# Side-chain replacements in a minibinder against a sigma-70 region 4 domain protein

The target was an RNA polymerase sigma-70 region 4 domain-containing protein, possibly just one domain of it. Its site combined a proline-rich loop with helices bearing aromatic, aliphatic and charged side chains.

Target sequence: MTRWSHDVPRWPSGLRDDTPLPYAAWRVLDLVDGKRTLAQIAAHLDLAQEDVERALEQAQSWLGRALRREQPVTEAVLDNVTQALVSVVGPIGEFLIDDALDQVGEGATLSALLGAVAPELDEAHLHQFVRQLRTRRLA

Starting minibinder, 66 residues in three helices: SDEEKERNVREAMRFLADFFPDPTIFDLLGNRFRRRLRELLEQGIDDPESLVSELIELRREFLRSQ

All structures and binding changes here were computed rather than measured, reflecting how a structure prediction model rated each variant's interface. Each candidate was made from the best design so far, called the parent, and every replacement was in the binder.

## Arginine 14 to valine, arginine 34 to alanine

With Val14 and Ala34, the candidate was expected to be a much weaker binder than the starting design. In helix 1, Arg14 had formed a salt bridge with target Asp30, hydrogen-bonded to the Asp17 backbone and lain against Tyr23 and Trp26. Binder Arg34 had only grazed target Asp18. No reliable complex emerged, but losing Arg14's reach and charge seemed the likelier cause.

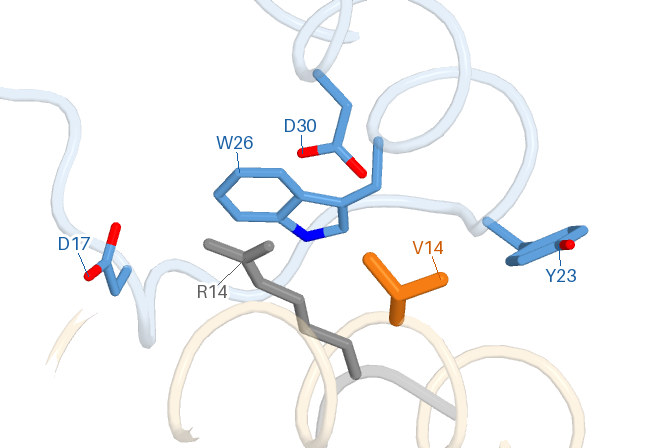
Binder arginine 14 to valine, with the old side chain gray, the new one orange, and target Asp17, Tyr23, Trp26 and Asp30 blue. The close-ups each come from a single predicted structure, whose polar contacts are dashed; only those that persist from model to model count as bonds in the text.

## Arginine 10 to lysine, arginine 14 to valine

Pairing Val14 with Lys10 was expected to give a weaker binder. Binder Arg10 had formed a salt bridge with target Asp17. Lysine kept that positive charge, whereas valine offered target Asp30 none. The candidate's placement was too uncertain to show what survived.

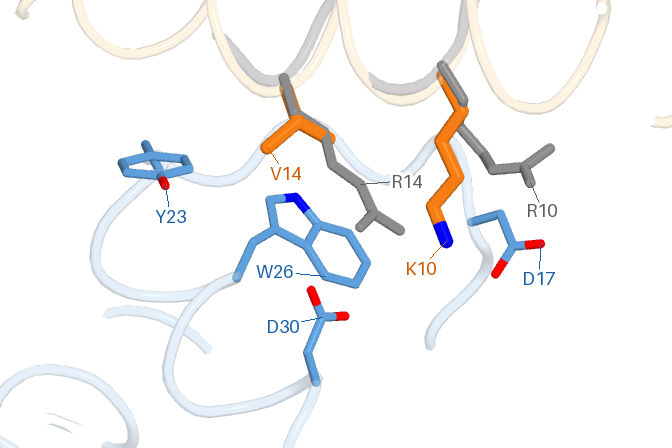
Binder arginine 14 to valine and arginine 10 to lysine, near target Asp17, Tyr23, Trp26 and Asp30.

## Arginine 14 to histidine, glutamine 66 to lysine

A weaker binder was also predicted with His14 and Lys66. The binder's terminal Gln66 had touched target Asp122 and hydrogen-bonded to the Leu121 backbone. Histidine, shorter than arginine and mostly neutral, probably suited target Asp30 poorly, though no dependable structure confirmed this.

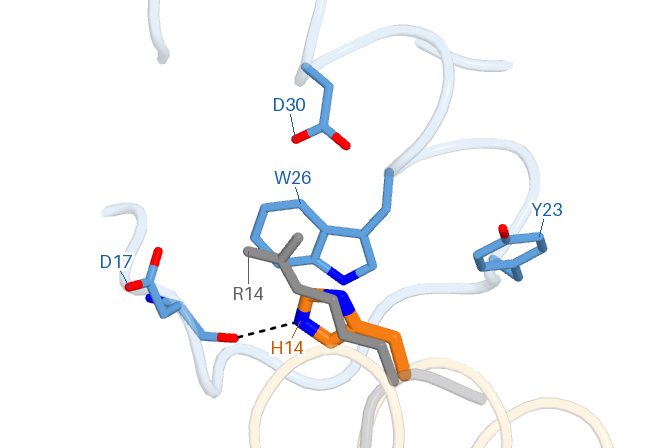
Binder arginine 14 to histidine, near target Asp17, Tyr23, Trp26 and Asp30.

## Arginine 14 to tyrosine, glutamine 66 to phenylalanine

The candidate carrying Tyr14 and Phe66 was expected to be a weaker binder, and its position on the target was unresolved. An aromatic ring beside target Tyr23 and Trp26 apparently could not stand in for arginine, although position 14 was never changed alone.

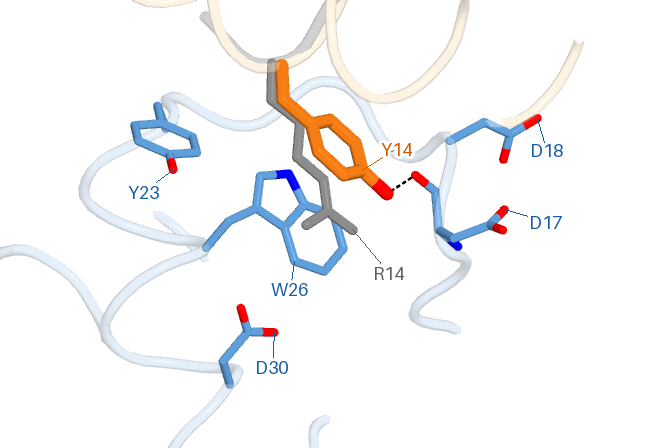
Binder arginine 14 to tyrosine, near target Asp17, Tyr23, Trp26 and Asp30.

## Alanine 17 to phenylalanine, leucine 63 to valine

Phe17 and Val63 together were expected to make a stronger binder, which became the parent. In helix 1, Ala17 had scarcely reached target Leu21, while phenylalanine covered Pro20, Leu21 and Pro22. Aromatic rings pack well against proline, so this plausibly explained the gain. Binder position 63, in helix 3, touched target Glu123 both before and after.

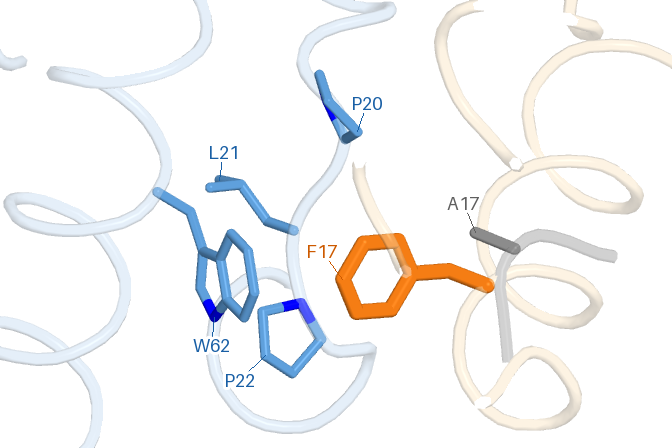
Binder alanine 17 to phenylalanine, near target Pro20, Leu21, Pro22 and Trp62.

## Glutamate 11 to phenylalanine, phenylalanine 26 to arginine

The prediction for Phe11 with Arg26 was a weaker binder. Neither original residue had a steady target contact, and Phe11 gained none. Arg26 hydrogen-bonded to the backbone of target Leu21, but binder Phe17 left the proline-rich loop for target Tyr23 and Trp26. That displacement may have cost more than the new bond supplied.

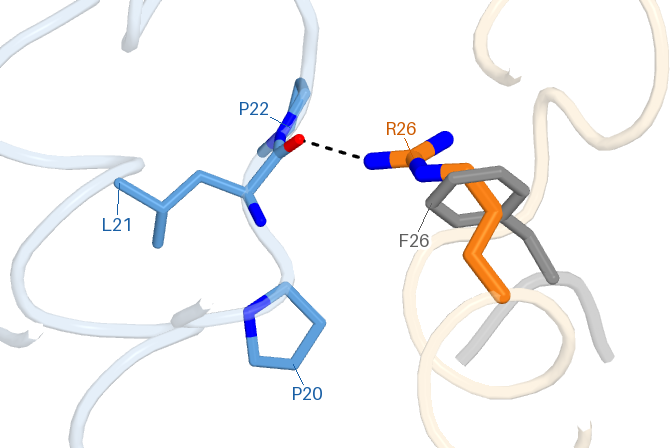
Binder phenylalanine 26 to arginine, near target Pro20, Leu21 and Pro22.

## Phenylalanine 17 to tyrosine, aspartate 22 to glutamate

A much weaker binder was expected from Tyr17 and Glu22. Tyrosine added a hydroxyl where Phe17 had met nonpolar side chains, and glutamate lengthened a binder loop residue that had formed a salt bridge with target Arg134. Either could have spoiled the fit, and there was no trustworthy complex to inspect.

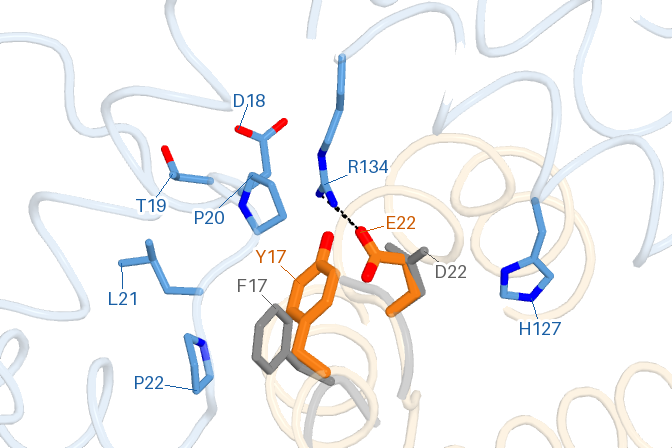
Binder phenylalanine 17 to tyrosine and aspartate 22 to glutamate, near target Pro20, Leu21, Pro22 and Arg134.

## Phenylalanine 17 to tryptophan, proline 23 to valine

With Trp17 and Val23, the design was expected to be a far weaker binder, and it could not be placed reliably. Tryptophan may have been too bulky for the target loop. Binder Pro23 had rested on target Trp62, and its rigid ring may also have shaped the start of helix 2.

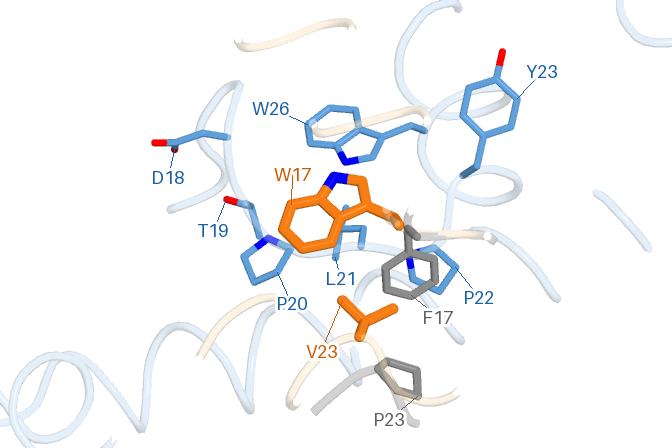
Binder phenylalanine 17 to tryptophan and proline 23 to valine, near target Pro20, Leu21, Pro22 and Tyr23.

## Phenylalanine 17 to isoleucine, leucine 28 to glutamine

Ile17 plus Gln28 likewise gave a much weaker predicted binder. Isoleucine lacked the flat ring that had covered the target loop, while glutamine put a polar amide where Leu28 had met target Leu114 and Ala118. Lost hydrophobic packing was a reasonable inference, but the binding geometry remained uncertain.

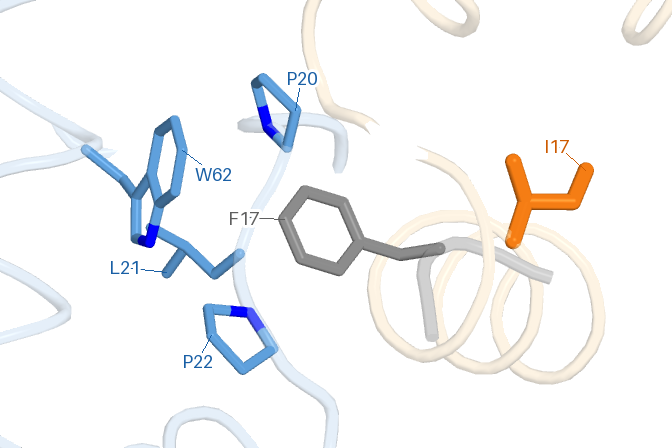
Binder phenylalanine 17 to isoleucine, overlaid on the parent's pose, near target Pro20, Leu21, Pro22 and Trp62.

## Aspartate 27 to glutamate, valine 63 to tyrosine

The candidate with Glu27 and Tyr63 was expected to be a weaker binder. In helix 2, Glu27 kept aspartate's contact with target Pro20 and its salt bridge with Arg69, but came close to target Glu70, suggesting charge repulsion. Tyr63 touched target Glu123, as valine had.

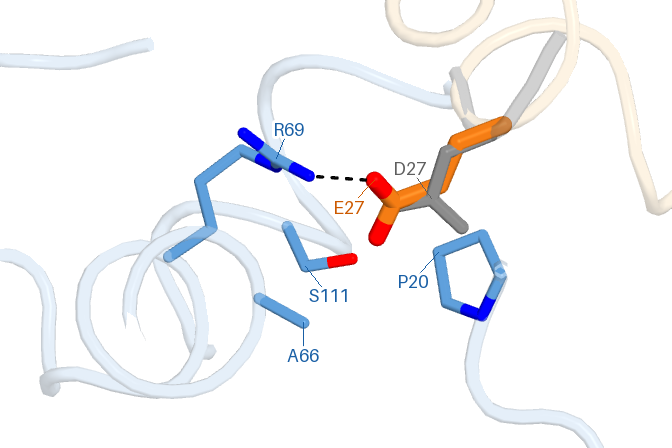
Binder aspartate 27 to glutamate, near target Pro20, Ala66, Arg69 and Ser111.

## Phenylalanine 20 to leucine, isoleucine 25 to valine

Introducing Leu20 and Val25 was expected to yield a weaker binder. In helix 2, Ile25 had reached target Leu126 and His127, whereas the shorter valine reached only Leu126. Binder loop position 20 had no lasting target contact in either form, so any effect there was probably indirect.

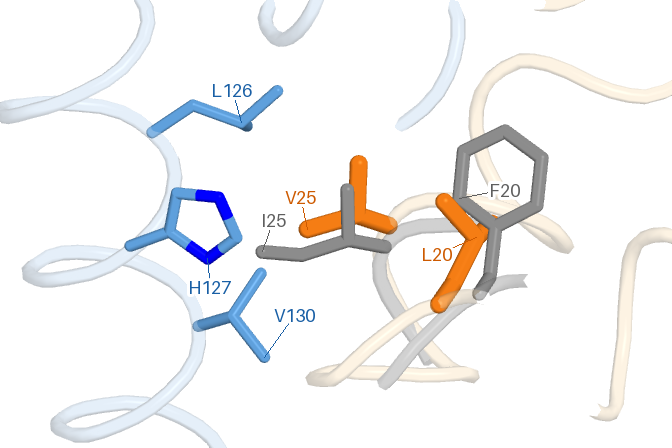
Binder isoleucine 25 to valine and phenylalanine 20 to leucine, with target Leu126, His127 and Val130.

## Threonine 24 to isoleucine, aspartate 27 to alanine

A stronger binder was expected with Ile24 and Ala27, and both were carried forward. In helix 2, Thr24 had touched target Val130 and hydrogen-bonded to Arg134. Isoleucine instead nestled among target Trp62, Val130, Arg134 and Ala139. Ala27 stayed against target Pro20 but gave up the Arg69 salt bridge, and binder Asp22 lost its bridge to target Arg134. Broader nonpolar packing apparently outweighed these polar interactions, which must compete with water.

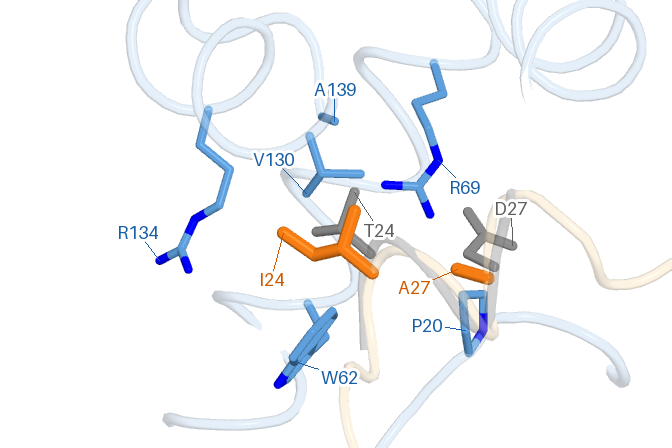
Binder threonine 24 to isoleucine and aspartate 27 to alanine, near target Pro20, Trp62, Arg69, Val130 and Arg134.

## Isoleucine 24 to histidine, isoleucine 25 to valine

Against the new parent, His24 with Val25 was expected to be a weaker binder. Histidine reached target Arg65 and hydrogen-bonded to Arg134 but lost Ala139, while valine lost target His127. Binder Leu29 also came away from target Ala118 and Pro119. New polar contacts seemingly failed to repay the lost packing.

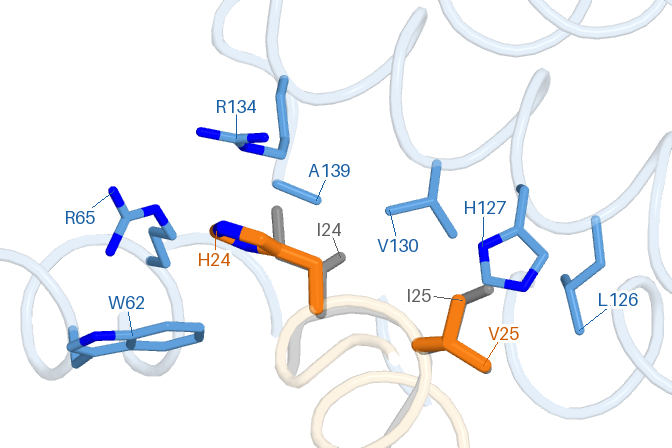
Binder isoleucine 24 to histidine and isoleucine 25 to valine, near target Trp62, His127, Val130 and Arg134.

## Aspartate 22 to histidine, isoleucine 25 to tyrosine

His22 and Tyr25 produced a weaker predicted binder. Position 22 moved from target His127 to Arg134 and Ala139, and tyrosine added a hydrogen bond to target His127. However, the binder shifted, and its Ile24 lost target Trp62 and Arg134. The larger side chains may have pushed it out of place.

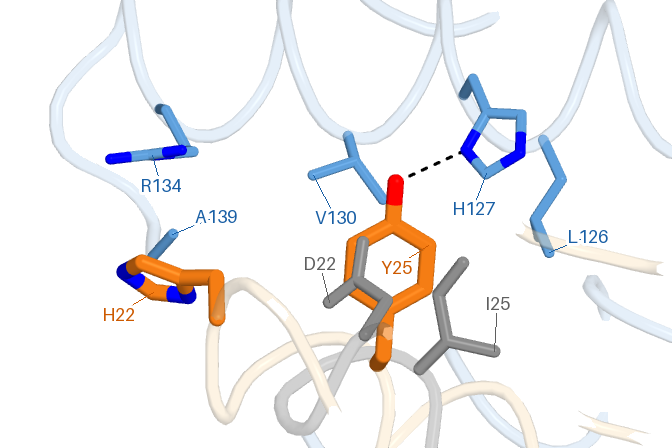
Binder isoleucine 25 to tyrosine and aspartate 22 to histidine, near target Leu126, His127, Arg134 and Ala139.

## Aspartate 18 to glutamate, isoleucine 24 to lysine

The design bearing Glu18 and Lys24 was expected to be a much weaker binder, with no convincing bound arrangement. Lysine would have brought positive charge into a largely nonpolar patch beside target Arg134. Lengthening binder Asp18 could also have broken its hydrogen bond to the backbone of target Tyr23.

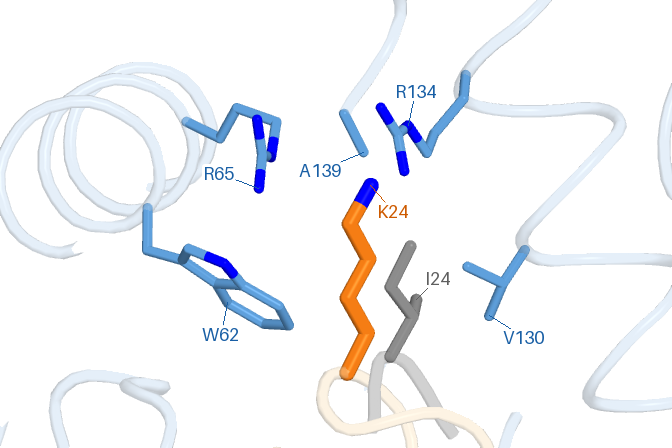
Binder isoleucine 24 to lysine, near target Trp62, Arg65, Val130 and Arg134.

## Aspartate 22 to valine, isoleucine 25 to histidine

For Val22 with His25, the expectation was a far weaker binder. Asp22 had touched target His127, and Ile25 had lain against target Leu126, His127 and Val130. Histidine may have been too polar there, and valine could not cap helix 2 as aspartate might have. Without a reliable complex, both ideas stayed tentative.

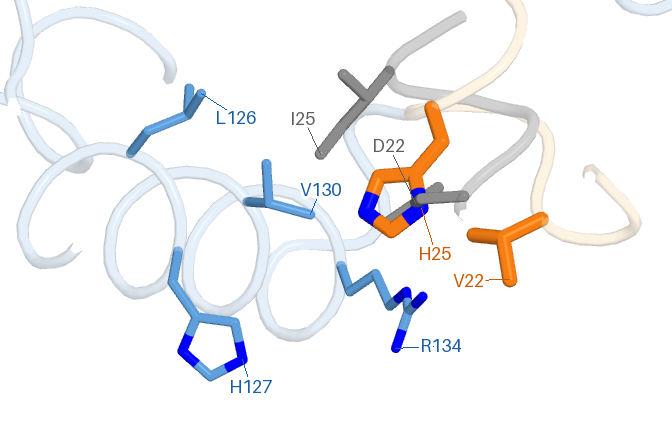
Binder isoleucine 25 to histidine and aspartate 22 to valine, near target Leu126, His127, Val130 and Arg134.

## Phenylalanine 15 to methionine, leucine 41 to valine

The candidate with Met15 and Val41 was expected to be a stronger binder and became the parent. In helix 1, methionine touched target Tyr23 as phenylalanine had, while position 41 in helix 2 made no steady target contact. Binder Glu11 gained a hydrogen bond to target Tyr23, and binder Phe26 reached target Pro20. Subtle repacking was possible, but the replaced residues' own contacts did not explain the gain.

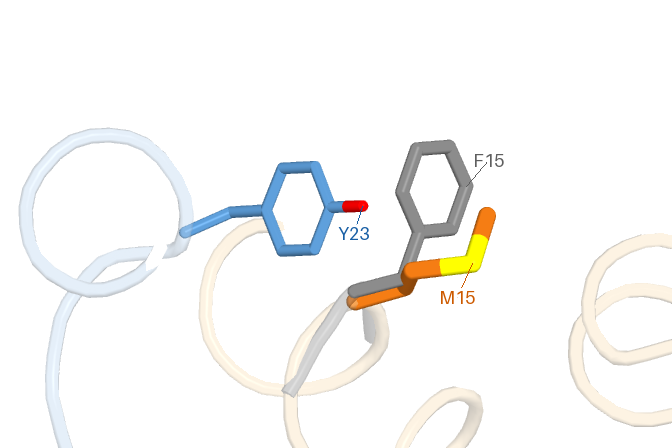
Binder phenylalanine 15 to methionine, beside target Tyr23.

## Isoleucine 24 to histidine, leucine 28 to isoleucine

Combining His24 with Ile28 was expected to make a weaker binder. Histidine hydrogen-bonded to target Arg134 but lost Val130 and Ala139. Ile28 kept target Leu114 and traded Ala118 for Val130, while binder Phe26 left target Pro20. Helix 2 probably fitted less snugly.

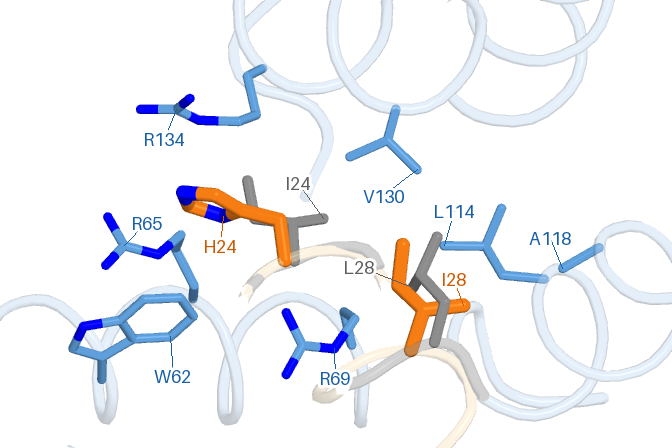
Binder isoleucine 24 to histidine and leucine 28 to isoleucine, near target Trp62, Leu114, Ala118 and Val130.

## Isoleucine 24 to histidine, glutamine 43 to alanine

A weaker binder was predicted for His24 with Ala43. Position 43 in helix 2 had no steady target contact before or after, making histidine the likelier cause. It again gained target Arg65 and a hydrogen bond to Arg134 while losing Ala139, consistent with this patch preferring an aliphatic side chain.

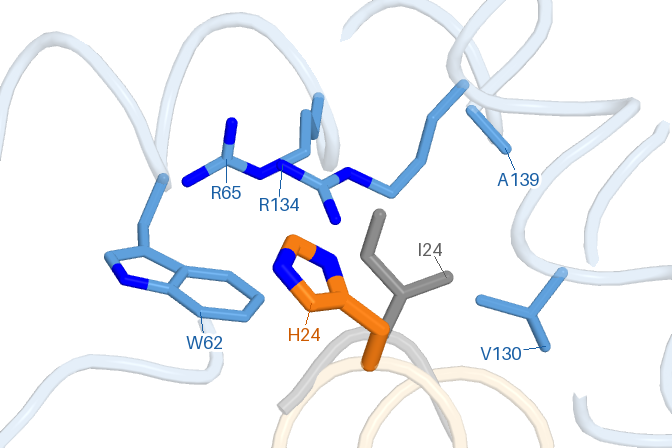
Binder isoleucine 24 to histidine, near target Trp62, Arg65, Val130, Arg134 and Ala139.

## The best design and what this target wanted

The best design carried Met15, Phe17, Ile24, Ala27, Val41 and Val63. It was expected to be a much stronger binder than the starting design, and its interface was predicted with confidence.

Final sequence: SDEEKERNVREAMRMLFDFFPDPIIFALLGNRFRRRLRELVEQGIDDPESLVSELIELRREFVRSQ

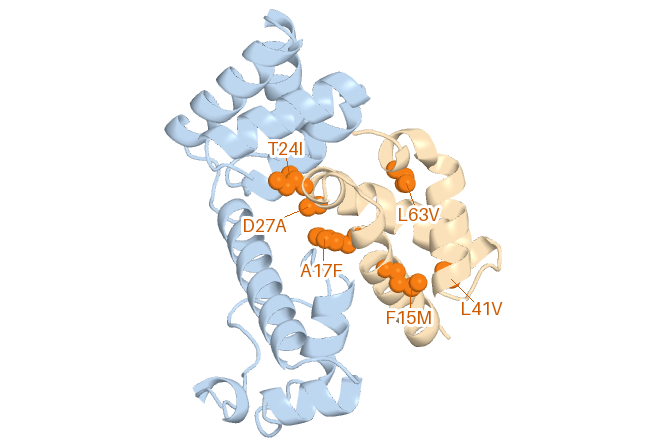
The final complex, with the target pale blue, the binder pale orange and side chains that differ from the start as orange spheres.

On binder helix 1, the predictions favored a long, positive Arg14, lying across target Tyr23 and Trp26 and pairing with Asp30. They also favored a plain aromatic ring, Phe17, against the target's proline-rich loop. Binder Glu11, Met15 and Asp18 surrounded target Tyr23.

On helix 2, they favored nonpolar packing: Pro23 on target Trp62, Ile24 between target Trp62 and Val130, Ile25 on target Leu126 and His127, a small Ala27 on target Pro20, and Leu28 on target Leu114 and Ala118.

Because replacements came in pairs, each positional preference remained an inference. Within that limit, the predictions argued against replacing binder Arg14 or Phe17, putting polar or charged groups at 24 or 28, resizing Ile25, or extending an acid from 27 toward target Glu70. An extra hydrogen bond generally did not help when nonpolar packing was lost along the way.